# A nanobody against a Streptomyces DUF952 protein

How does a binder cover exposed hydrophobic side chains without stranding the charges around them? That is the problem posed by this site on a DUF952 domain-containing protein from Streptomyces. Nothing here is measured: the structures and all effects on binding are predictions from a model.

Target: MIFHVVPLDDWLLAPDRPYSPRVLAEGGFIPCTAYESQALAIADTRFREAVGPVMTLMIDEHRLDARLRWEPSPQIYGRINRSAVAGMLEVERDHEGRALALAVWS

Starting nanobody: QVQLQESGGGLVQAGGSLRLSCAASGRTFNIAFLGWFRQAPGKEREFVAAVLMPGGRPYNADSVKGRFTISRDNAKNTVSLQMNSLKPEDTAVYYCAAYYNDRELPRFIWYWGQGTQVTVSS

This is the structural model for those sequences.
Amino acid sequence: MIFHVVPLDDWLLAPDRPYSPRVLAEGGFIPCTAYESQALAIADTRFREAVGPVMTLMIDEHRLDARLRWEPSPQIYGRINRSAVAGMLEVERDHEGRALALAVWS
Amino acid sequence: QVQLQESGGGLVQAGGSLRLSCAASGRTFNIAFLGWFRQAPGKEREFVAAVLMPGGRPYNADSVKGRFTISRDNAKNTVSLQMNSLKPEDTAVYYCAAYYNDRELPRFIWYWGQGTQVTVSS
Repeated sequence: MIFHVVPLDDWLLAPDRPYSPRVLAEGGFIPCTAYESQALAIADTRFREAVGPVMTLMIDEHRLDARLRWEPSPQIYGRINRSAVAGMLEVERDHEGRALALAVWS
Repeated sequence: QVQLQESGGGLVQAGGSLRLSCAASGRTFNIAFLGWFRQAPGKEREFVAAVLMPGGRPYNADSVKGRFTISRDNAKNTVSLQMNSLKPEDTAVYYCAAYYNDRELPRFIWYWGQGTQVTVSS
């Protein structure tokens, strides 16, 4: 299980197609984390100014179509097929945008 | 294992209002997101509004904030979209959508209704 932080608005774009974030187009891979605590830290540092809900995708690496490499953190070399998402965690944020916890979306 | 049924589409003059409804049936307790997308001819399907479950929170796309209101009736497993101050650019097929957690094979998947046409004439 690996984790990727994404604004809900970005996840909702083109929902019929594999997810293709800007970081993939610009850097050639999608950075992920091995642990929830690392994902929470990314949400707290890089997503403080995000408008709307901020999510953490729980990605089953065995369902990924794209190549996965560990350097040393997990990096996805391609788009994320929607079927690889095993869970959704919402970043609970205070009024200043600080990431306090991850809450399971069922 | 979720079925979605839309109703309420039609033809309306610019500045008018319509109310869309979507009834969800089947294994509805696993729905995390219930709401609406729309697709105009030649465009990609875009998010409109949803109720986020958990919390039952309404969430609207920026393009419809202040004009559209989504509401939920838990007793009927329905969401309704009140569309006010309609513009010709709101013309599209409106699809009810559910983002569902399949408990037997844990994964999030989209269920879509068949769509209802909304046409806003100038």

Numbering runs sequentially along each chain, not by an antibody scheme. Each mutant is built from, and compared with, the best design so far, called the incumbent.

At the start, the binder's three loops (CDR1, CDR2 and CDR3) and its framework meet a greasy surface including the target's Leu8, Leu12, Pro15, Met88 and Trp105. The target's Asp16, Arg17 and Glu90 form salt bridges with the binder.

## Near the target's Glu90 and Arg63

What happens when the binder's CDR2 changes from arginine 57 to tyrosine?

Prediction: The modelled interaction gets weaker. Arg57 forms a salt bridge with the target's Glu90, whereas tyrosine only grazes target Pro53. Binder Arg107 also ends up near the like charge of target Arg63. The lost charge pair is the likeliest cause, and Arg57 stays.

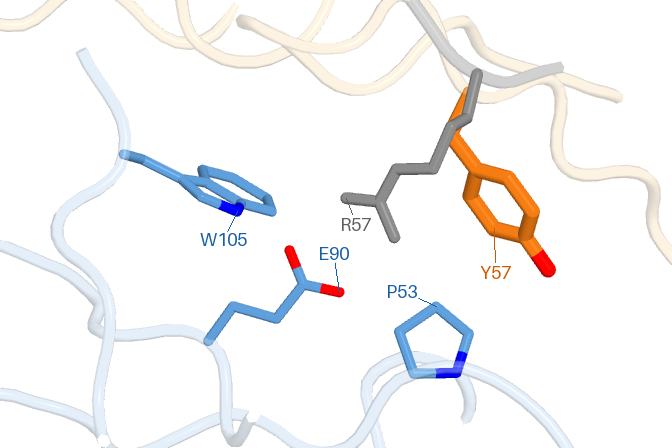
Arginine 57 to tyrosine near target Pro53, Glu90 and Trp105, with the old side chain gray, the new one orange and target residues blue. The close-ups each come from a single predicted structure, whose polar contacts are dashed; some don't hold up in repeat predictions, and the text doesn't count them.

How does leucine 105 to glutamate, in CDR3, fare?

Prediction: Predicted affinity increases. Both side chains only brush the target's Arg63, so the contacts do not explain the gain. An acid may simply suit this exposed, positive neighborhood better than leucine does. This mutant becomes the incumbent.

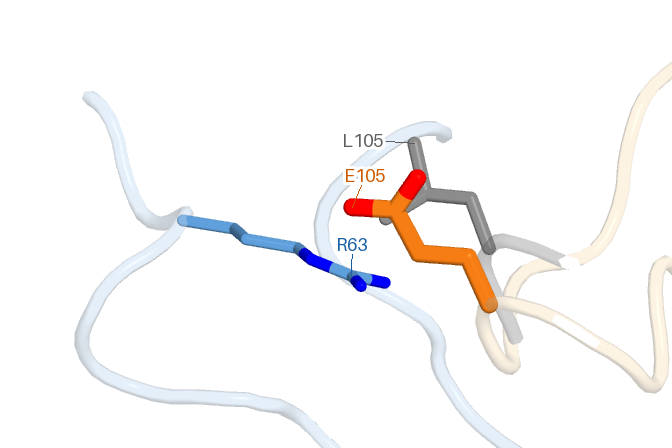
Leucine 105 to glutamate beside target Arg63.

## Between the target's Leu12 and Trp105

What does phenylalanine 33 to leucine do in CDR1?

Prediction: The mutant is predicted to bind more tightly. Phe33 rests against the target's Leu12, while leucine touches both Leu12 and Trp105. Binder Phe108 also reaches that tryptophan as binder Leu52 leaves it. A smaller, flexible hydrophobe may let these surfaces settle together, and Leu33 is carried forward.

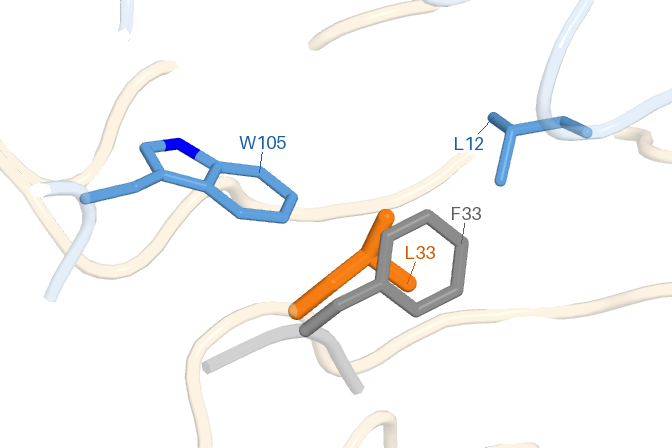
Phenylalanine 33 to leucine with target Leu12 and Trp105.

What if leucine 33 to glutamate joins three CDR3 edits: arginine 103 to serine, glutamate 105 to tyrosine and proline 106 to valine?

Prediction: Predicted binding is greatly reduced. The model finds no reliable docking arrangement, so new contacts cannot be read. Placing a charge between the target's Leu12 and Trp105 is plausibly costly, but no edit can be singled out.

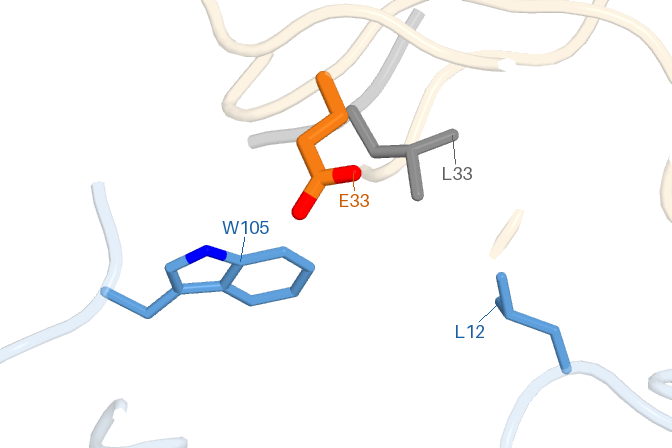
Leucine 33 to glutamate near target Leu12 and Trp105, with the mutant laid onto the earlier design's pose.

## Along the rim

What about arginine 103 to valine alone?

Prediction: Predicted binding is essentially unchanged. Arg103 hydrogen-bonds to the backbone of the target's Ser106, and valine makes no lasting contact. That bond seems to contribute little, perhaps because water can replace it. The incumbent stands.

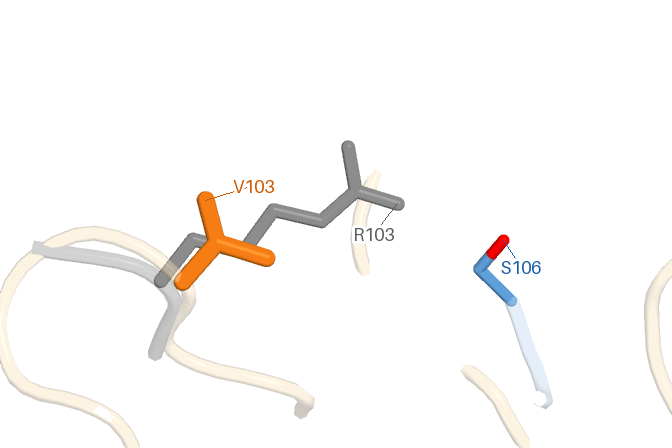
Arginine 103 to valine near target Ser106.

Does proline 106 to asparagine shift the balance?

Prediction: The modelled interaction stays about as strong. Asparagine keeps the backbone hydrogen bond to the target's Arg63 but gives up proline's contact with Ala86. Binder Glu105 gains a backbone bond to Arg63, and binder Phe108 leaves target Trp105. These changes may roughly cancel, and the edit is not adopted.

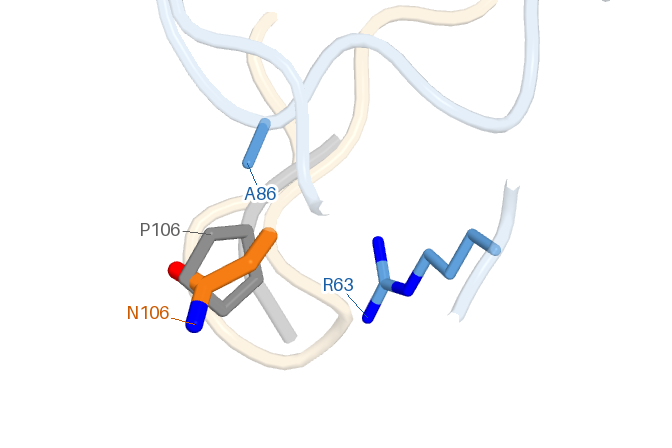
Proline 106 to asparagine with target Arg63 and Ala86.

Across all three loops, what comes of alanine 32 to leucine, tyrosine 59 to proline, arginine 103 to tyrosine and proline 106 to leucine?

Prediction: Predicted affinity decreases sharply. Binder Leu32 adds a contact with target Ser106, Leu106 keeps proline's contacts, and Tyr103 has no stable partner. Pro59 loses tyrosine's hydrogen bond to the target's Asp9 and its packing against Leu8 and Pro53, while binder Leu52 also leaves Leu8. Losing Tyr59 is the leading suspect, although it is not tested alone.

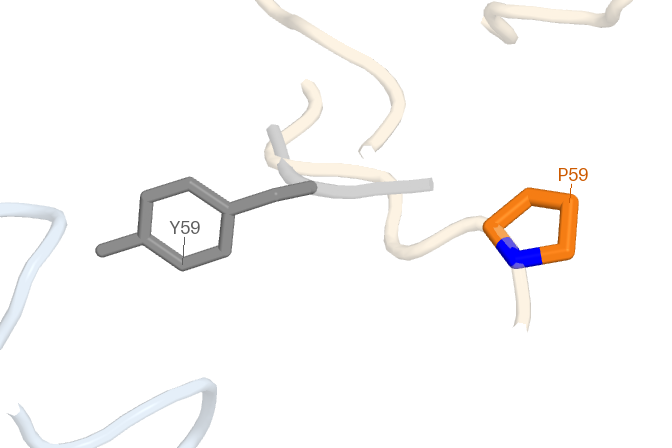
Tyrosine 59 to proline, with the old binder laid onto the new pose and no target residue close enough to draw.

How does arginine 103 to isoleucine compare?

Prediction: The edit is computed to be roughly neutral. Like valine, isoleucine drops the bond to the target's Ser106 and finds nothing in its place, again suggesting that the bond is dispensable. The incumbent stays.

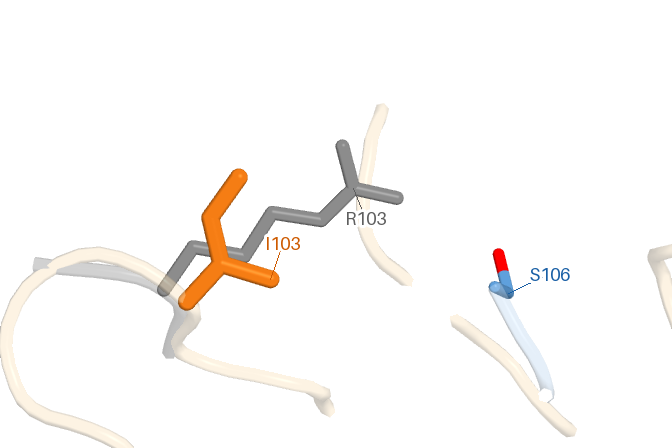
Arginine 103 to isoleucine near target Ser106.

What follows from phenylalanine 29 to serine in CDR1?

Prediction: Predicted affinity holds about level. Neither side chain makes persistent contact with the target, which probably explains why so different a residue is tolerated. The incumbent keeps Phe29.

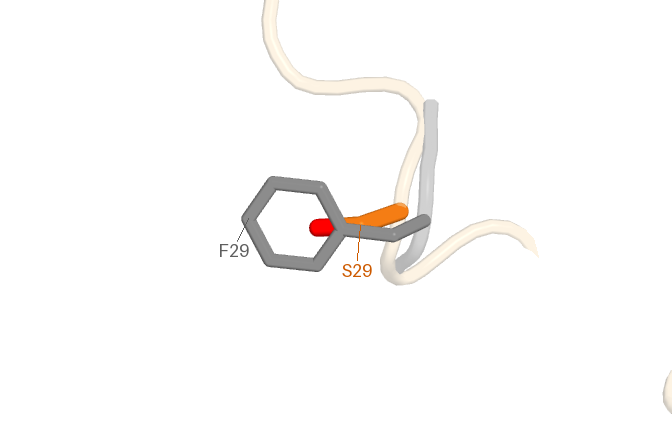
Phenylalanine 29 to serine, with no target residue close enough to draw.

## Around the target's C-terminal stretch

What is the effect of proline 54 to phenylalanine in CDR2?

Prediction: This mutant is predicted to bind much more weakly. Pro54 lies against the target's Ser106, whereas phenylalanine meets Trp105, as binder Leu52 now does too. Meanwhile, binder Leu33 loses target Leu12 and binder Pro106 loses target Ala86. The rigid ring may gain its contact by disturbing the fit elsewhere.

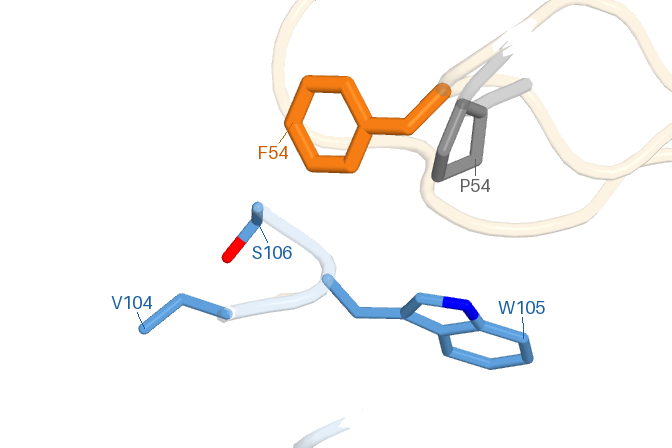
Proline 54 to phenylalanine with target Val104, Trp105 and Ser106.

And proline 54 to isoleucine, combined in CDR3 with asparagine 101 to alanine, glutamate 105 to arginine and arginine 107 to asparagine?

Prediction: The combination is computed to be strongly unfavorable. Binder Ile54 touches the target's Trp105 and Ser106, but Ala101 loses its faint contact with both, and binder Trp110 comes off target Pro15. Binder Asn107 only skims the surface, and Arg105 has no regular partner. Reversing a charge in the loop near target Arg63 could contribute, but the edits cannot be separated.

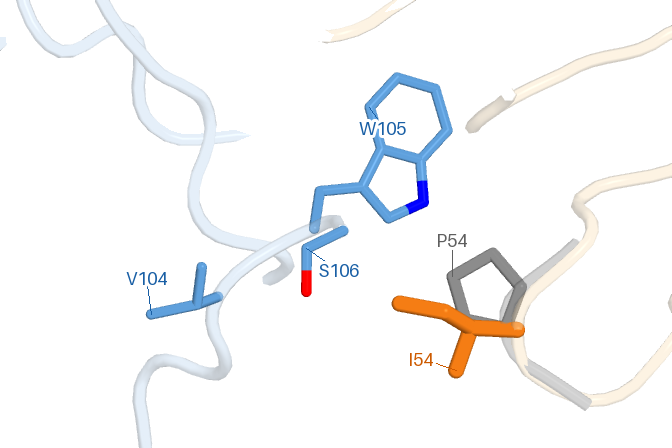
Proline 54 to isoleucine with target Val104, Trp105 and Ser106.

## Across CDR2 and CDR3

What results from leucine 33 to tyrosine, arginine 57 to asparagine, tyrosine 59 to lysine and tyrosine 99 to phenylalanine?

Prediction: The modelled interaction gets far weaker, and no dependable pose emerges. The edits remove the groups that bind the target's Glu90 (from Arg57), Asp9 (from Tyr59) and Trp11 (from Tyr99), and return a ring to position 33. Any or all may matter.

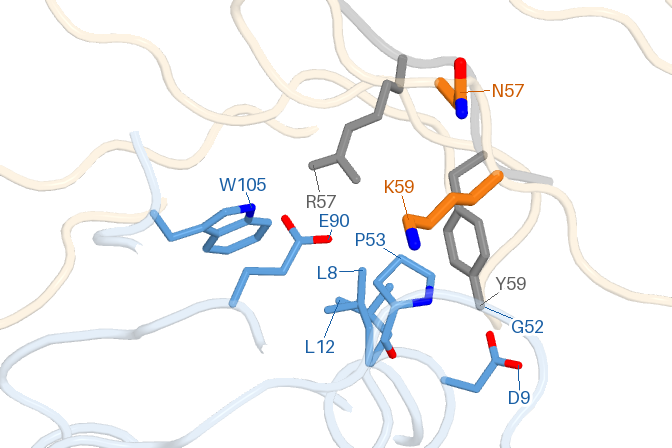
Tyrosine 59 to lysine and arginine 57 to asparagine near target Leu8, Asp9, Pro53 and Glu90, with the mutant laid onto the earlier design's pose.

How does arginine 107 to lysine fare in CDR3?

Prediction: Predicted binding is about the same. Lysine keeps arginine's light touch on the target's Arg63, Val85 and Ala86, and binder Glu105 gains a backbone bond to Arg63. Either long, basic side chain appears to serve, and Arg107 remains.

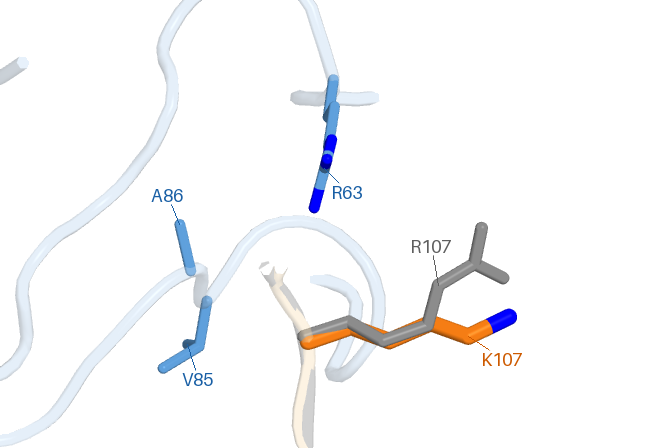
Arginine 107 to lysine with target Arg63, Val85 and Ala86.

What about alanine 32 to tyrosine, proline 54 to asparagine, arginine 57 to glutamate and tyrosine 59 to lysine?

Prediction: Predicted affinity decreases steeply, and the model cannot place the binder with confidence. In the incumbent's pose, Glu57 would face the target's Glu90, a likely repulsion. The Tyr59 ring is gone too, and Tyr32 might crowd target Trp105. Individual costs are unknown.

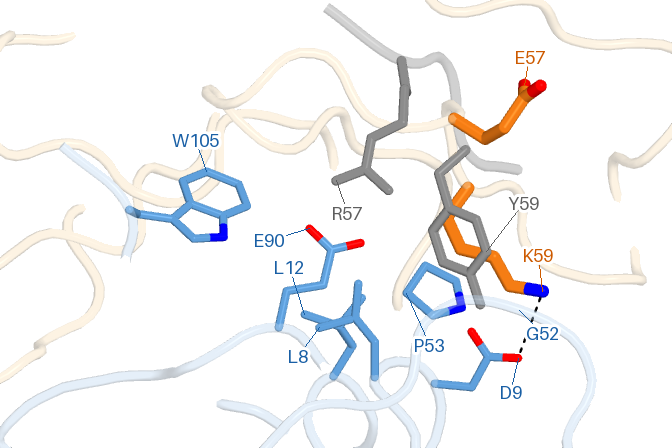
Tyrosine 59 to lysine and arginine 57 to glutamate near target Leu8, Asp9, Pro53 and Glu90.

What does arginine 107 to leucine do?

Prediction: Predicted binding is greatly reduced. Leucine loses arginine's slight contacts, and other residues shift. Binder Asn101 engages target Met88 and binder Pro106 leans on target Arg63, but binder Leu33 and Phe108 lose target Leu12 and Trp105, respectively. Since lysine is tolerated, a long, charged side chain may help position CDR3, though the direct contacts hardly explain so large an effect.

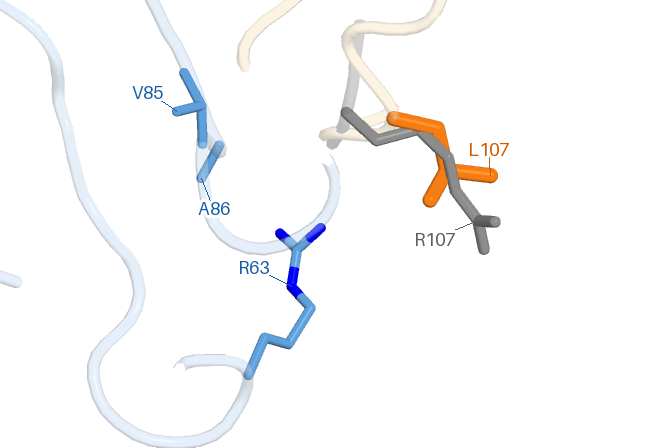
Arginine 107 to leucine with target Arg63, Val85 and Ala86.

## Near the target's Glu92 and Trp105

What comes of phenylalanine 29 to serine, leucine 52 to isoleucine, proline 54 to arginine and proline 106 to asparagine?

Prediction: The modelled interaction gets stronger, and this mutant becomes the incumbent. Binder Arg54 forms a salt bridge with the target's Glu92 and lies along Ala103 and Trp105, a pairing that suits arginine's charged tip and hydrocarbon stem. Binder Ile52 contacts target Trp105 instead of Leu8, and Ser29 grazes target Ser106.

In CDR3, Glu105 joins Asn106 in backbone bonding to target Arg63, Arg107 reaches target Ser83, and Phe108 pairs its backbone with that of target Val85. In exchange, binder Leu33 leaves target Leu12, and binder Tyr99 and Phe108 leave target Trp105. The edits at 29 and 106 are each about neutral alone, which points toward CDR2, but neither Arg54 nor Ile52 is isolated.

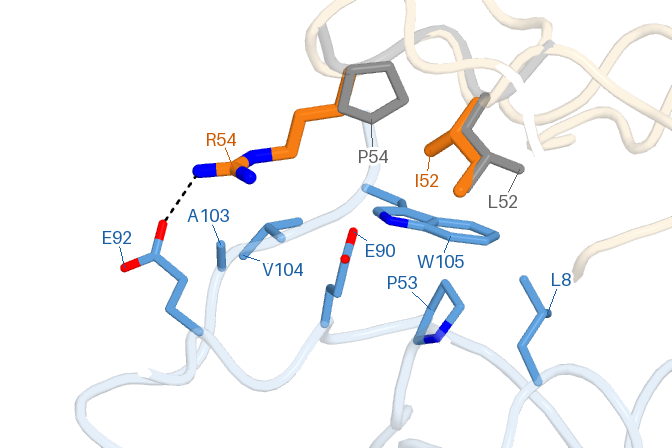
Proline 54 to arginine and leucine 52 to isoleucine with target Leu8, Glu92, Ala103 and Trp105.

What follows from serine 29 to arginine, leucine 33 to valine, arginine 54 to serine and glutamate 105 to phenylalanine?

Prediction: The mutant is predicted to bind far more weakly. Binder Ser54 gives up the target's Glu92, Ala103 and Trp105 and merely brushes Ser106. Binder Val33 still touches target Trp105, Phe105 keeps the backbone bond to target Arg63, and Arg29 finds no partner. Despite some new packing by Ile52 and Phe108, binder Tyr59 loses target Leu8, Arg107 loses target Ser83, and Phe108 loses its backbone pairing. This fits a role for Arg54 without proving it, and the incumbent stands.

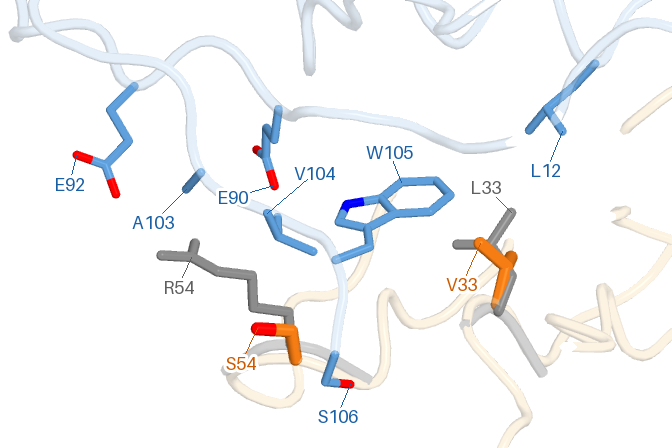
Arginine 54 to serine and leucine 33 to valine with target Leu12, Glu92, Ala103 and Trp105.

## The whole interface

The best design carries Ser29, Leu33, Ile52, Arg54, Glu105 and Asn106. Its interface is modelled with confidence, and it is predicted to bind far more tightly than the starting nanobody.

Final nanobody: QVQLQESGGGLVQAGGSLRLSCAASGRTSNIALLGWFRQAPGKEREFVAAVIMRGGRPYNADSVKGRFTISRDNAKNTVSLQMNSLKPEDTAVYYCAAYYNDREENRFIWYWGQGTQVTVSS

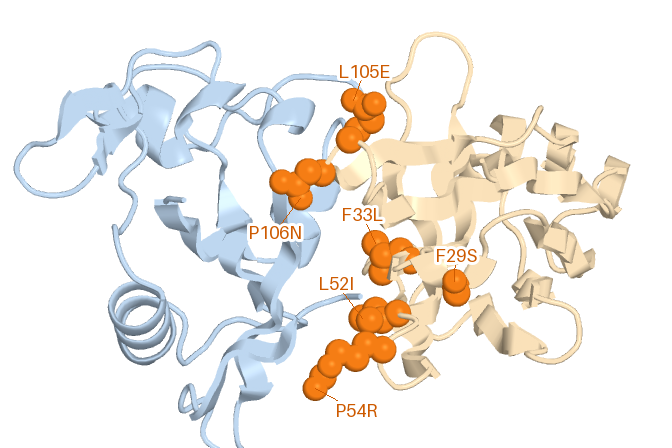
The final complex, with the target pale blue, the binder pale orange and side chains that differ from the start shown as orange spheres.

The predictions favor covering the target's Trp105 with compact hydrophobes, here binder Ala32, Leu33 and Ile52, and meeting its Glu90 and Glu92 with arginines at 57 and 54. They favor keeping binder Tyr59 and Tyr99, which combine packing with hydrogen bonds to target Asp9 and Trp11, although neither is edited alone. In CDR3, they prefer glutamate to leucine at 105 and accept arginine or lysine at 107. Positions 29, 103 and 106 tolerate the single edits tried.

Other parts of the modelled interface are never edited. Binder Phe108 lies along target Val85 to Met88, while Phe37, Phe47, Trp110 and Trp112 cover target Leu12 and Pro15. Binder Glu44 and Arg45 pair with target Arg17 and Asp16.

The predictions disfavor tyrosine at binder position 57, phenylalanine at 54 and leucine at 107. They also suggest caution with charge at 33 and with replacing several interface residues at once. Above all, they favor hydrophobic contact that leaves the neighboring packing and charge pairs in place.